The binder covers a mixed surface on the UPF0102 protein COU51_00230, from the Patescibacteria group. Helices near the target's N-terminus present aromatic and aliphatic side chains, a charged loop runs between them, and a strand near the C-terminus offers its backbone for hydrogen bonding. The 68-residue minibinder meets this surface with four strands and a helix.

Target sequence: MLSVFVYLYERNMTEARKSLGKFGENLAVSFLKKKGYKILERNFVISGFGEIDIICKKKDRVIFIEVRTKSNLLYGTPEESITPKKQQKLINLAHLYLDIKKWHFNKFAIDGIFIEKKGEEYEIRHLENMLECD

Starting binder: QDIVFPFMQLINDNDRAVMFYEEDGVKKAMILDVTMEGNVMRLRTIAILDVDDDEDDYEKALELFLAQ

A model of the two together, with the target as the first chain:
Amino acid sequence: MLSVFVYLYERNMTEARKSLGKFGENLAVSFLKKKGYKILERNFVISGFGEIDIICKKKDRVIFIEVRTKSNLLYGTPEESITPKKQQKLINLAHLYLDIKKWHFNKFAIDGIFIEKKGEEYEIRHLENMLECD
Amino acid sequence: QDIVFPFMQLINDNDRAVMFYEEDGVKKAMILDVTMEGNVMRLRTIAILDVDDDEDDYEKALELFLAQ
Repeated sequence: MLSVFVYLYERNMTEARKSLGKFGENLAVSFLKKKGYKILERNFVISGFGEIDIICKKKDRVIFIEVRTKSNLLYGTPEESITPKKQQKLINLAHLYLDIKKWHFNKFAIDGIFIEKKGEEYEIRHLENMLECD
Repeated sequence: QDIVFPFMQLINDNDRAVMFYEEDGVKKAMILDVTMEGNVMRLRTIAILDVDDDEDDYEKALELFLAQ
């Protein structure tokens, strides 16, 4: 137990310093696991098309997660903080991922996870069905 | 607003979290309480420990993480 703990710490310290985005992704993964989601992918890159922050699943539904920190948020709704171009890109990436995996899921969702430091706390908010996908 | 960037985090079944990070060259472990309210999770800092790659320092962090 302790040896695994030390090993994970040393490995992460040796590889690289974490960015704000990586910190946010780690919190989002912990949140999703605590809510009973199964993590499928992190930082999934489709060369020439883009990257999906987190792909997870609950029951038979695949959920594509966009993670945003406070520095990336605009006031208003979470949907308003993501440009129409980014919205379409996320939808296209979701379809492409499902095609690559040859999964016959008829439903998927694109959710947002928003992370903010509020004084002495970190707050993680999950917006389910952030983008309507048909 | 800059966030100090943890490089690893764990949350256990007792709603306790630990985050390891480095600040101004000092390696640290932050211990936090976790609460969930619907689609909102909050992590509130309860302790910050200096750690320097010594097993004794990590043992202190692990004990606080597993406490309760």

All structures here are modeled, and the effects on binding are estimates that no experiment has tested. Each mutant is made from the running best, initially the starting binder, and mutations always refer to binder positions.

Q1E/P6E/M41W/R42L is predicted to diminish binding sharply. On binder strand 4, M41 lies against target F31 and I124, and R42 forms a salt bridge with target E123. Tryptophan may crowd the first site, and leucine cannot keep the charge pair. The mutant has no reliable modeled placement, so these explanations are inferences.

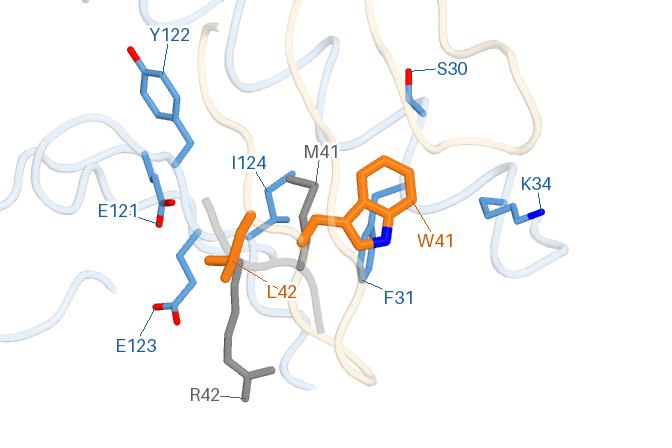
M41W and R42L near target F31, E123 and I124, with old side chains in gray, new ones in orange and target residues in blue. Here and below, any dashes link polar atoms that lie close in one sampled model; the discussion ignores those that don't recur across predictions.

M36D/R42K is also predicted to diminish binding greatly, leaving no dependable docking geometry. M36, on binder strand 3, rests against target F31, K34 and K35. Aspartate might seem to suit the lysines, but it is short and a poor partner for an aromatic ring. R42K keeps its charge while changing shape, and could also contribute.

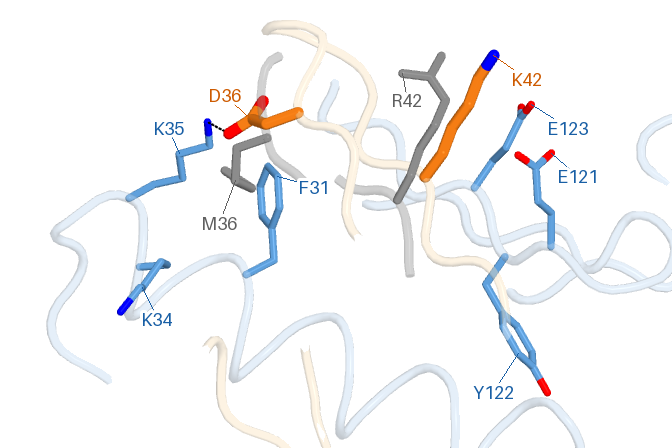
R42K and M36D with target F31, K34, K35 and E123.

With F5L/F7M/N39Q, predicted binding falls steeply. Strand 1 loses two rings: binder F5 against target K18, S19 and L20, and binder F7 against target Y9, N12, M13 and K18. Lengthening binder loop residue N39 may also upset its hydrogen bonds to target K35 and E128. No clear bound arrangement emerges to separate these effects.

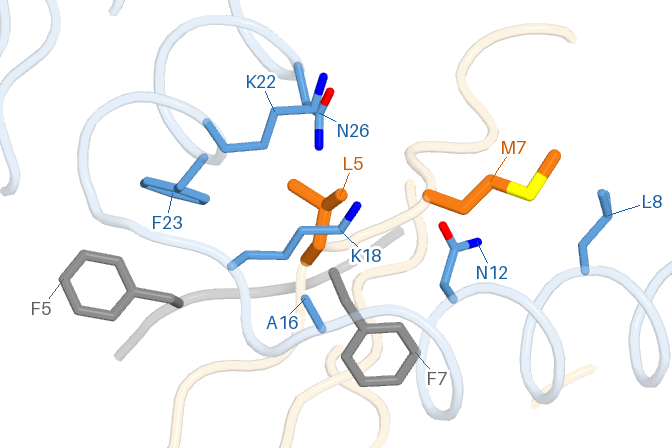
F7M and F5L, overlaid on the earlier pose, with target N12, K18 and F23.

F7L/Y21F/R42K is predicted to diminish binding severely, and its position on the target is uncertain. Binder Y21, on strand 2, has no persistent target contact, though its hydroxyl could matter to the fold. Leucine loses the flat face of binder F7, and lysine loses the forked arginine tip that meets target E123. Conservative substitutions can still be costly together.

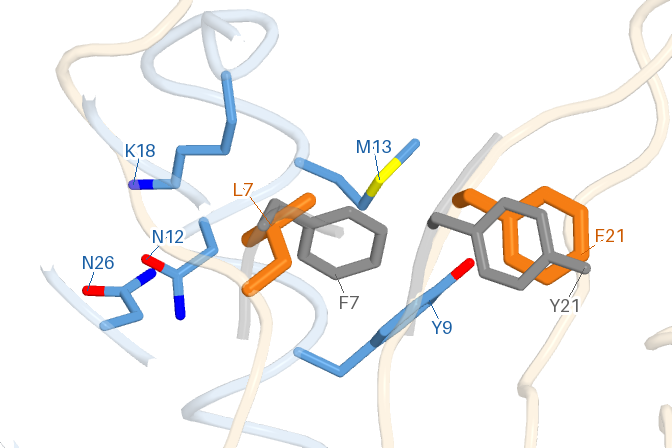
F7L and Y21F, overlaid on the earlier pose, with target Y9, N12, M13 and K18.

For M8K/M41Q, the prediction is much diminished binding with no settled complex. M8 on binder strand 1 touches target L8 and Y9, while binder M41 touches target F31 and I124. Both replacements are flexible but polar, and burying them against these largely nonpolar patches would probably be unfavorable.

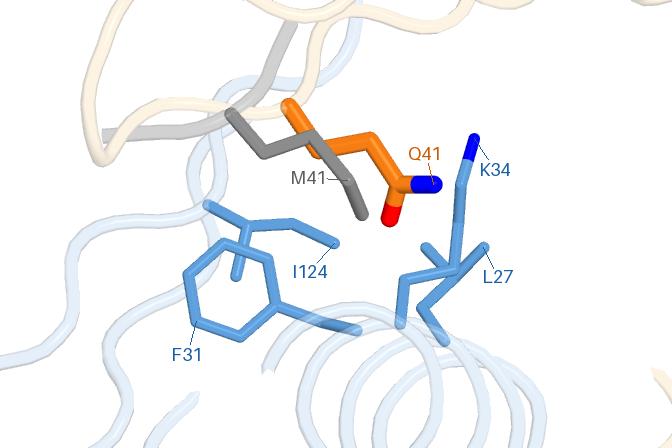
M41Q beside target L27, F31, K34 and I124.

F5L/L43I/Y58I is predicted to diminish binding heavily. Binder L43 contacts target L27 and pairs its backbone with target Y122, an arrangement that isoleucine's branch near the backbone might disturb. The mutant also loses the rings of binder F5 and of Y58, which reaches from the binder's helix to target V6 and Y9. Its own contacts cannot be assigned reliably.

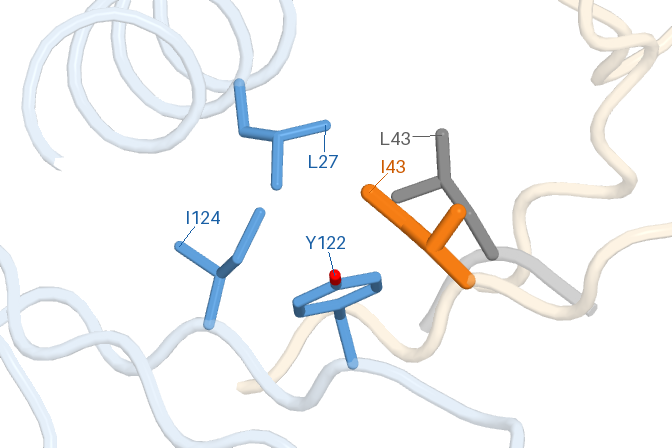
L43I beside target L27, Y122 and I124.

L10T/D15Q/N39Y/L43F brings another large predicted loss, with no convincing fit. D15Q removes a salt bridge from binder strand 2 to target K34. N39Y puts a bulky ring where a small amide bonds to target K35 and E128, and L43F enlarges a side chain at the strand pairing. Binder L10 only grazes target F5.

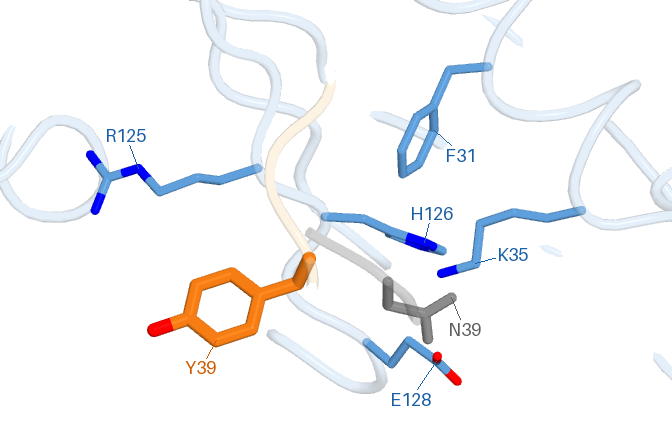
N39Y among target F31, K35, R125, H126 and E128.

F7Q/D15L/R42A is predicted to diminish binding drastically. The binder gives up its salt bridges to target K34 and E123, along with the ring that lies against target Y9 and M13. Any of these losses could explain why it no longer finds a well-defined position.

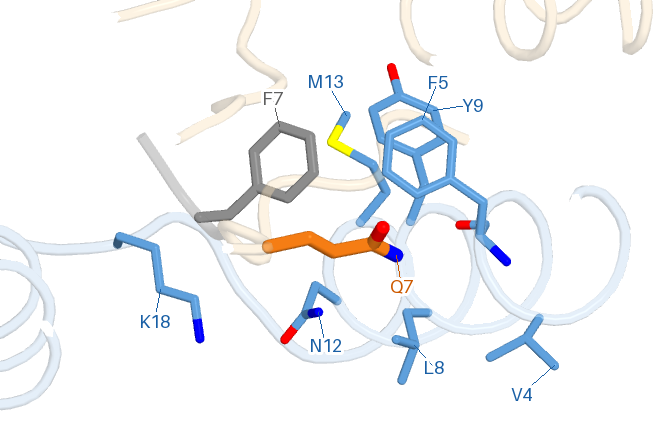
F7Q, overlaid on the earlier pose, with target Y9, N12, M13 and K18.

Predicted binding is far weaker for F5R/R42M/R44Q, whose docking is unresolved. The two arginines on binder strand 4 pair with target E123 and E121, and neutral replacements erase that charge match. F5R also brings a positive charge to a site beside target K18, where repulsion is plausible.

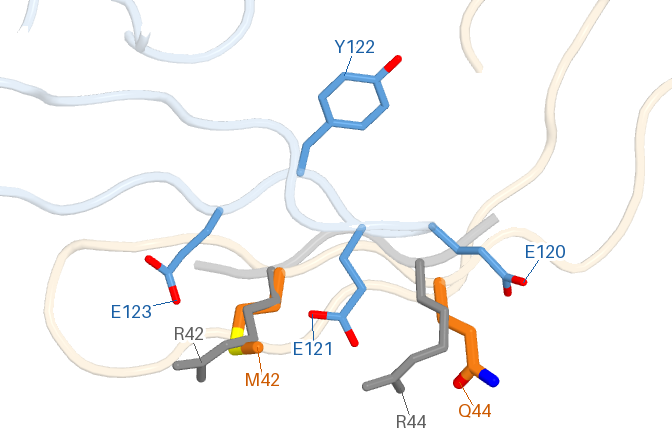
R42M and R44Q, overlaid on the earlier pose, with target E120 through E123.

Q1E/F7V/R44I/E59K is predicted to diminish binding strongly. Valine probably cannot span the surface covered by binder F7, and isoleucine cannot form a salt bridge with target E121. E59K reverses a charge on the binder's helix next to target L2. Without a trustworthy complex, the cause remains open.

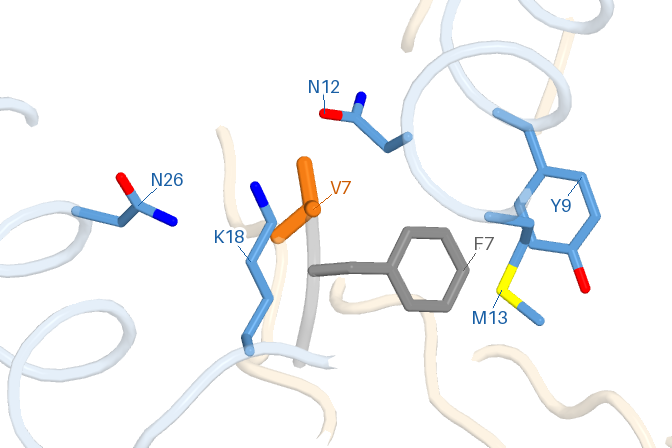
F7V, overlaid on the earlier pose, with target Y9, N12, M13 and K18.

P6D/F7Q/L43I/D53Y likewise diminishes predicted binding by a wide margin and yields no clear placement. Binder P6 rests on target F23, so the first two mutations turn adjacent nonpolar contacts polar, a likely cost. L43I again alters strand 4, while binder loop residue D53 has no regular partner on the target.

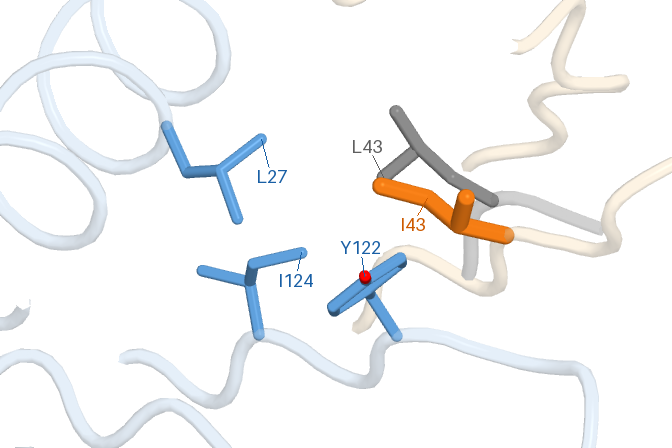
L43I, overlaid on the earlier pose, with target L27, Y122 and I124.

I3P/P6Y/M30Q is predicted to boost binding and becomes the running best. Where proline touched only target F23, binder Y6 contacts target L20 and F23, hydrogen-bonds to target Y122, and makes a backbone hydrogen bond with target K18. Tyrosine offers an aromatic ring, a hydroxyl and a backbone NH, all of which proline lacks.

On strand 3, binder Q30 replaces a faint contact at target Y122 with a hydrogen bond to the backbone of target E120. Binder P3 makes no lasting contact, and some packing disappears, including binder L43 against target L27. Y6 looks like the main contributor, but it is not tested alone.

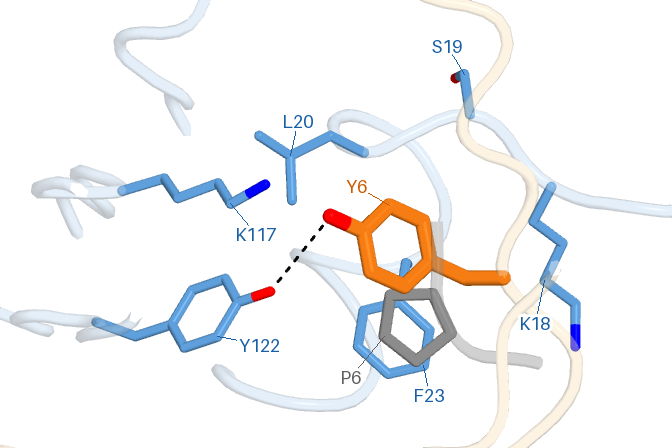
P6Y with target K18, S19, L20, F23 and Y122.

L32P/R42M/Y58E is predicted to diminish binding sharply, with no credible bound geometry. Binder L32 lies against target Y122, and proline could disrupt strand 3 by removing a backbone hydrogen-bond donor. R42M forfeits the salt bridge to target E123, while Y58E replaces a residue that both touches and hydrogen-bonds to target Y9.

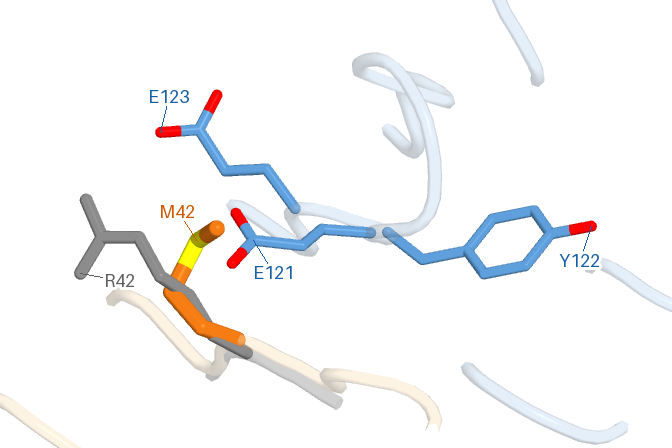
R42M beside target E121, Y122 and E123.

L10E/T45S boosts predicted binding, and both mutations are carried forward. Binder L10 had been resting on target F5, whereas E10 finds no consistent partner in this model. On strand 4, binder S45 touches target E120 in place of threonine's hydrogen bond to that residue's backbone. Contacts are mostly lost, including binder V18 against target F5, so they do not explain the gain.

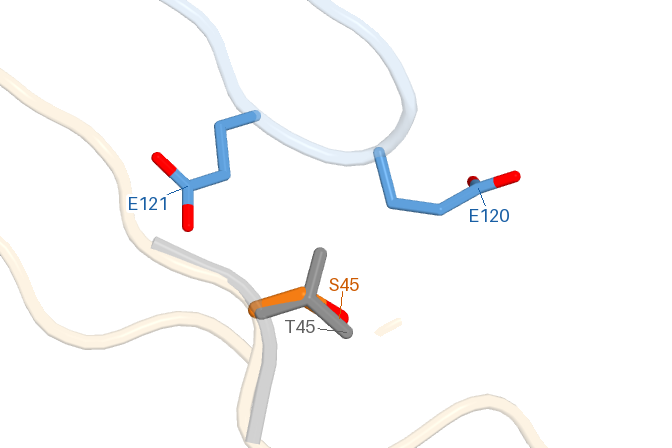
T45S beside target E120 and E121.

D2G/L32Q/R44S/E55P is predicted to boost binding further, making it the new running best. Binder S44 hydrogen-bonds to target E121, which arginine by this stage only leans against, so a small polar group appears sufficient. Binder Q32 loosens the contact with target Y122, binder P55 brushes target F5, and binder G2 has no stable contact.

Meanwhile, binder Y6 gains packing against target S19 and Y122, and binder F7 reaches target E15, although binder Q9 and N39 each lose a hydrogen bond. The benefit may lie partly in this resettling.

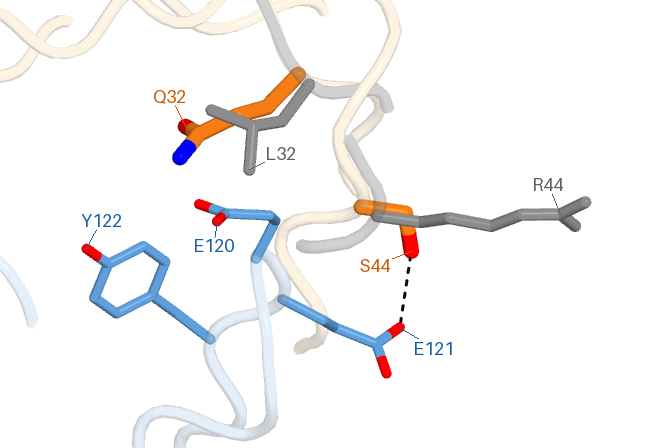
L32Q and R44S with target E120, E121 and Y122.

Y6F/G38M/I48Q/Y58A is predicted to diminish binding greatly, and the binder shifts on the target. Binder F6 lacks the hydroxyl that bonded to target Y122 and now sits against target L27 and S30. Binder A58 keeps target Y9 but loses target F5 and N12, and binder Q48 loses isoleucine's contact with target E120. Binder position 38 skims target K35 either way. The missing tyrosines are plausible causes, though neither is isolated.

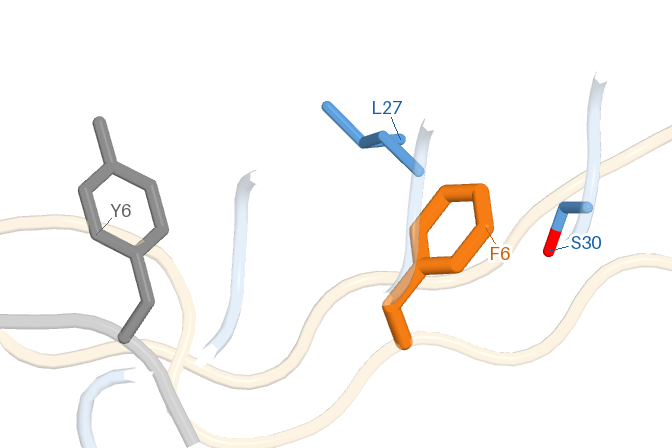
Y6F with target L27 and S30, the old binder overlaid on the new pose.

F20L/Y58L is predicted to leave binding about unchanged and is not kept. Binder L20, on strand 2, meets target Y9 instead of target L8 and N12. Binder L58 loses the hydrogen bond to target N12 but lies against target V6 and Y9, while binder F7 picks up target N12 and M13. Nonpolar repacking seems to compensate for the lost rings.

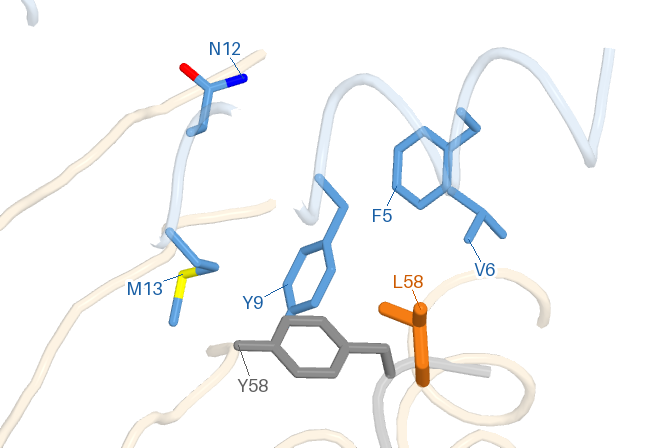
Y58L with target F5, V6, Y9, N12 and M13.

With V4A/M41I/Y58E, predicted binding is greatly diminished and the binder's placement becomes unclear. Isoleucine is hydrophobic but may lack methionine's reach toward target F31 and I124. Y58E puts a charge beside target F5 and Y9, and V4A trims a strand 1 residue that only lightly touches target K18 and S19.

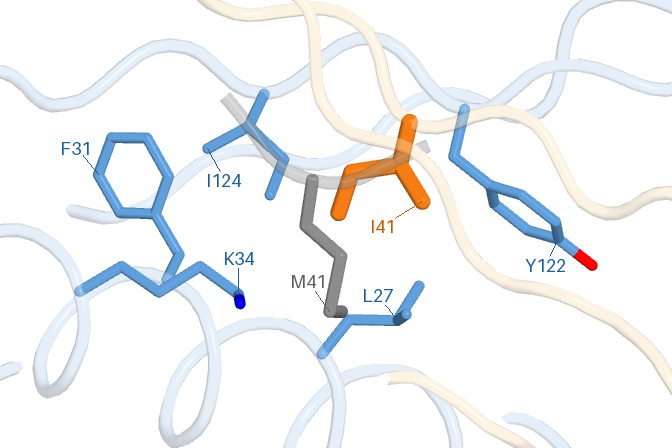
M41I among target L27, F31, K34, Y122 and I124.

V4I/L62M has essentially no predicted effect on binding, so the running best stands. Binder I4 reaches target K117. On the binder's helix, M62 keeps leucine's contacts with target V4 and F5 and exchanges target M1 for L8. These similar hydrophobic side chains appear to serve about equally well.

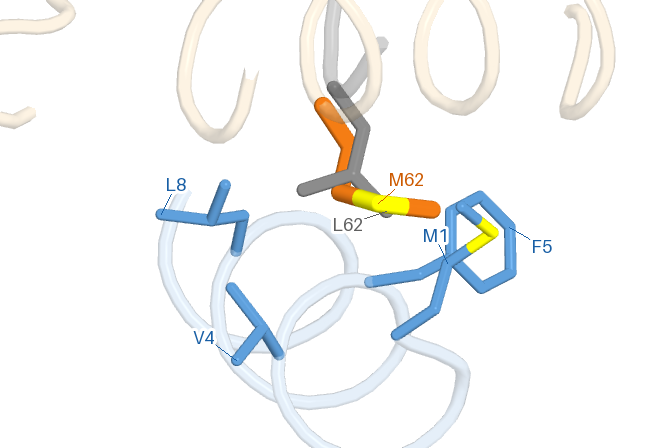
L62M beside target M1, V4, F5 and L8.

The overall best combines I3P/P6Y/M30Q, L10E/T45S and D2G/L32Q/R44S/E55P, and is predicted to bind far better than the starting design.

Final binder: QGPVFYFMQEINDNDRAVMFYEEDGVKKAQIQDVTMEGNVMRLSSIAILDVDDDPDDYEKALELFLAQ

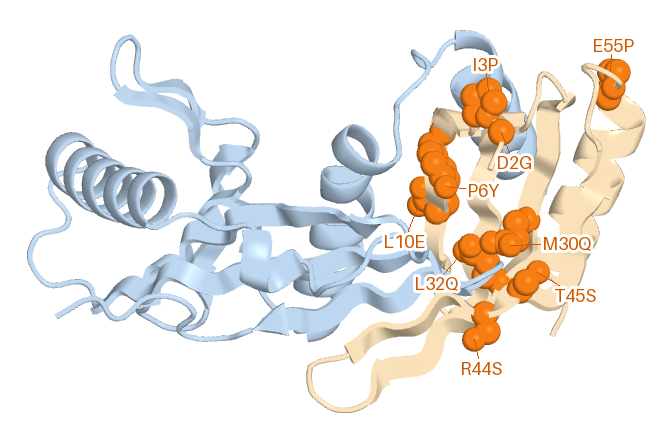
The whole final complex, with the target in pale blue, the binder in pale orange and side chains that differ from the start as orange spheres.

Against this target, the predictions favor a binder strand whose backbone pairs with target Y122 and I124, through binder L43 and M41, with a compact N39 continuing the pairing to target H126. They favor flexible nonpolar side chains at binder positions 36 and 41 over target F31, flanked by salt bridges from binder D15 to target K34 and binder R42 to target E123. Every mutant that alters these residues fares much worse, although each carries other mutations too.

Along the target's loop, the favored pattern is aromatic: binder F5, Y6 and F7, with the tyrosine linking target K18 and F23 to target Y122. Neutral hydrogen-bonding groups, Q30 and S44 on the binder, suit the backbone of target E120 and the neighboring E121. Against the target's N-terminal helix, sizable hydrophobic side chains at binder positions 20, 58 and 62 are favored, with some freedom of shape.

The predictions argue against acidic residues at binder positions 6, 36 and 58, proline within strand 3, and removing the rings of strand 1. Even conservative replacements of binder M41, R42 and L43 appear only in mutants with large predicted losses, so that stretch of strand 4 is best left intact.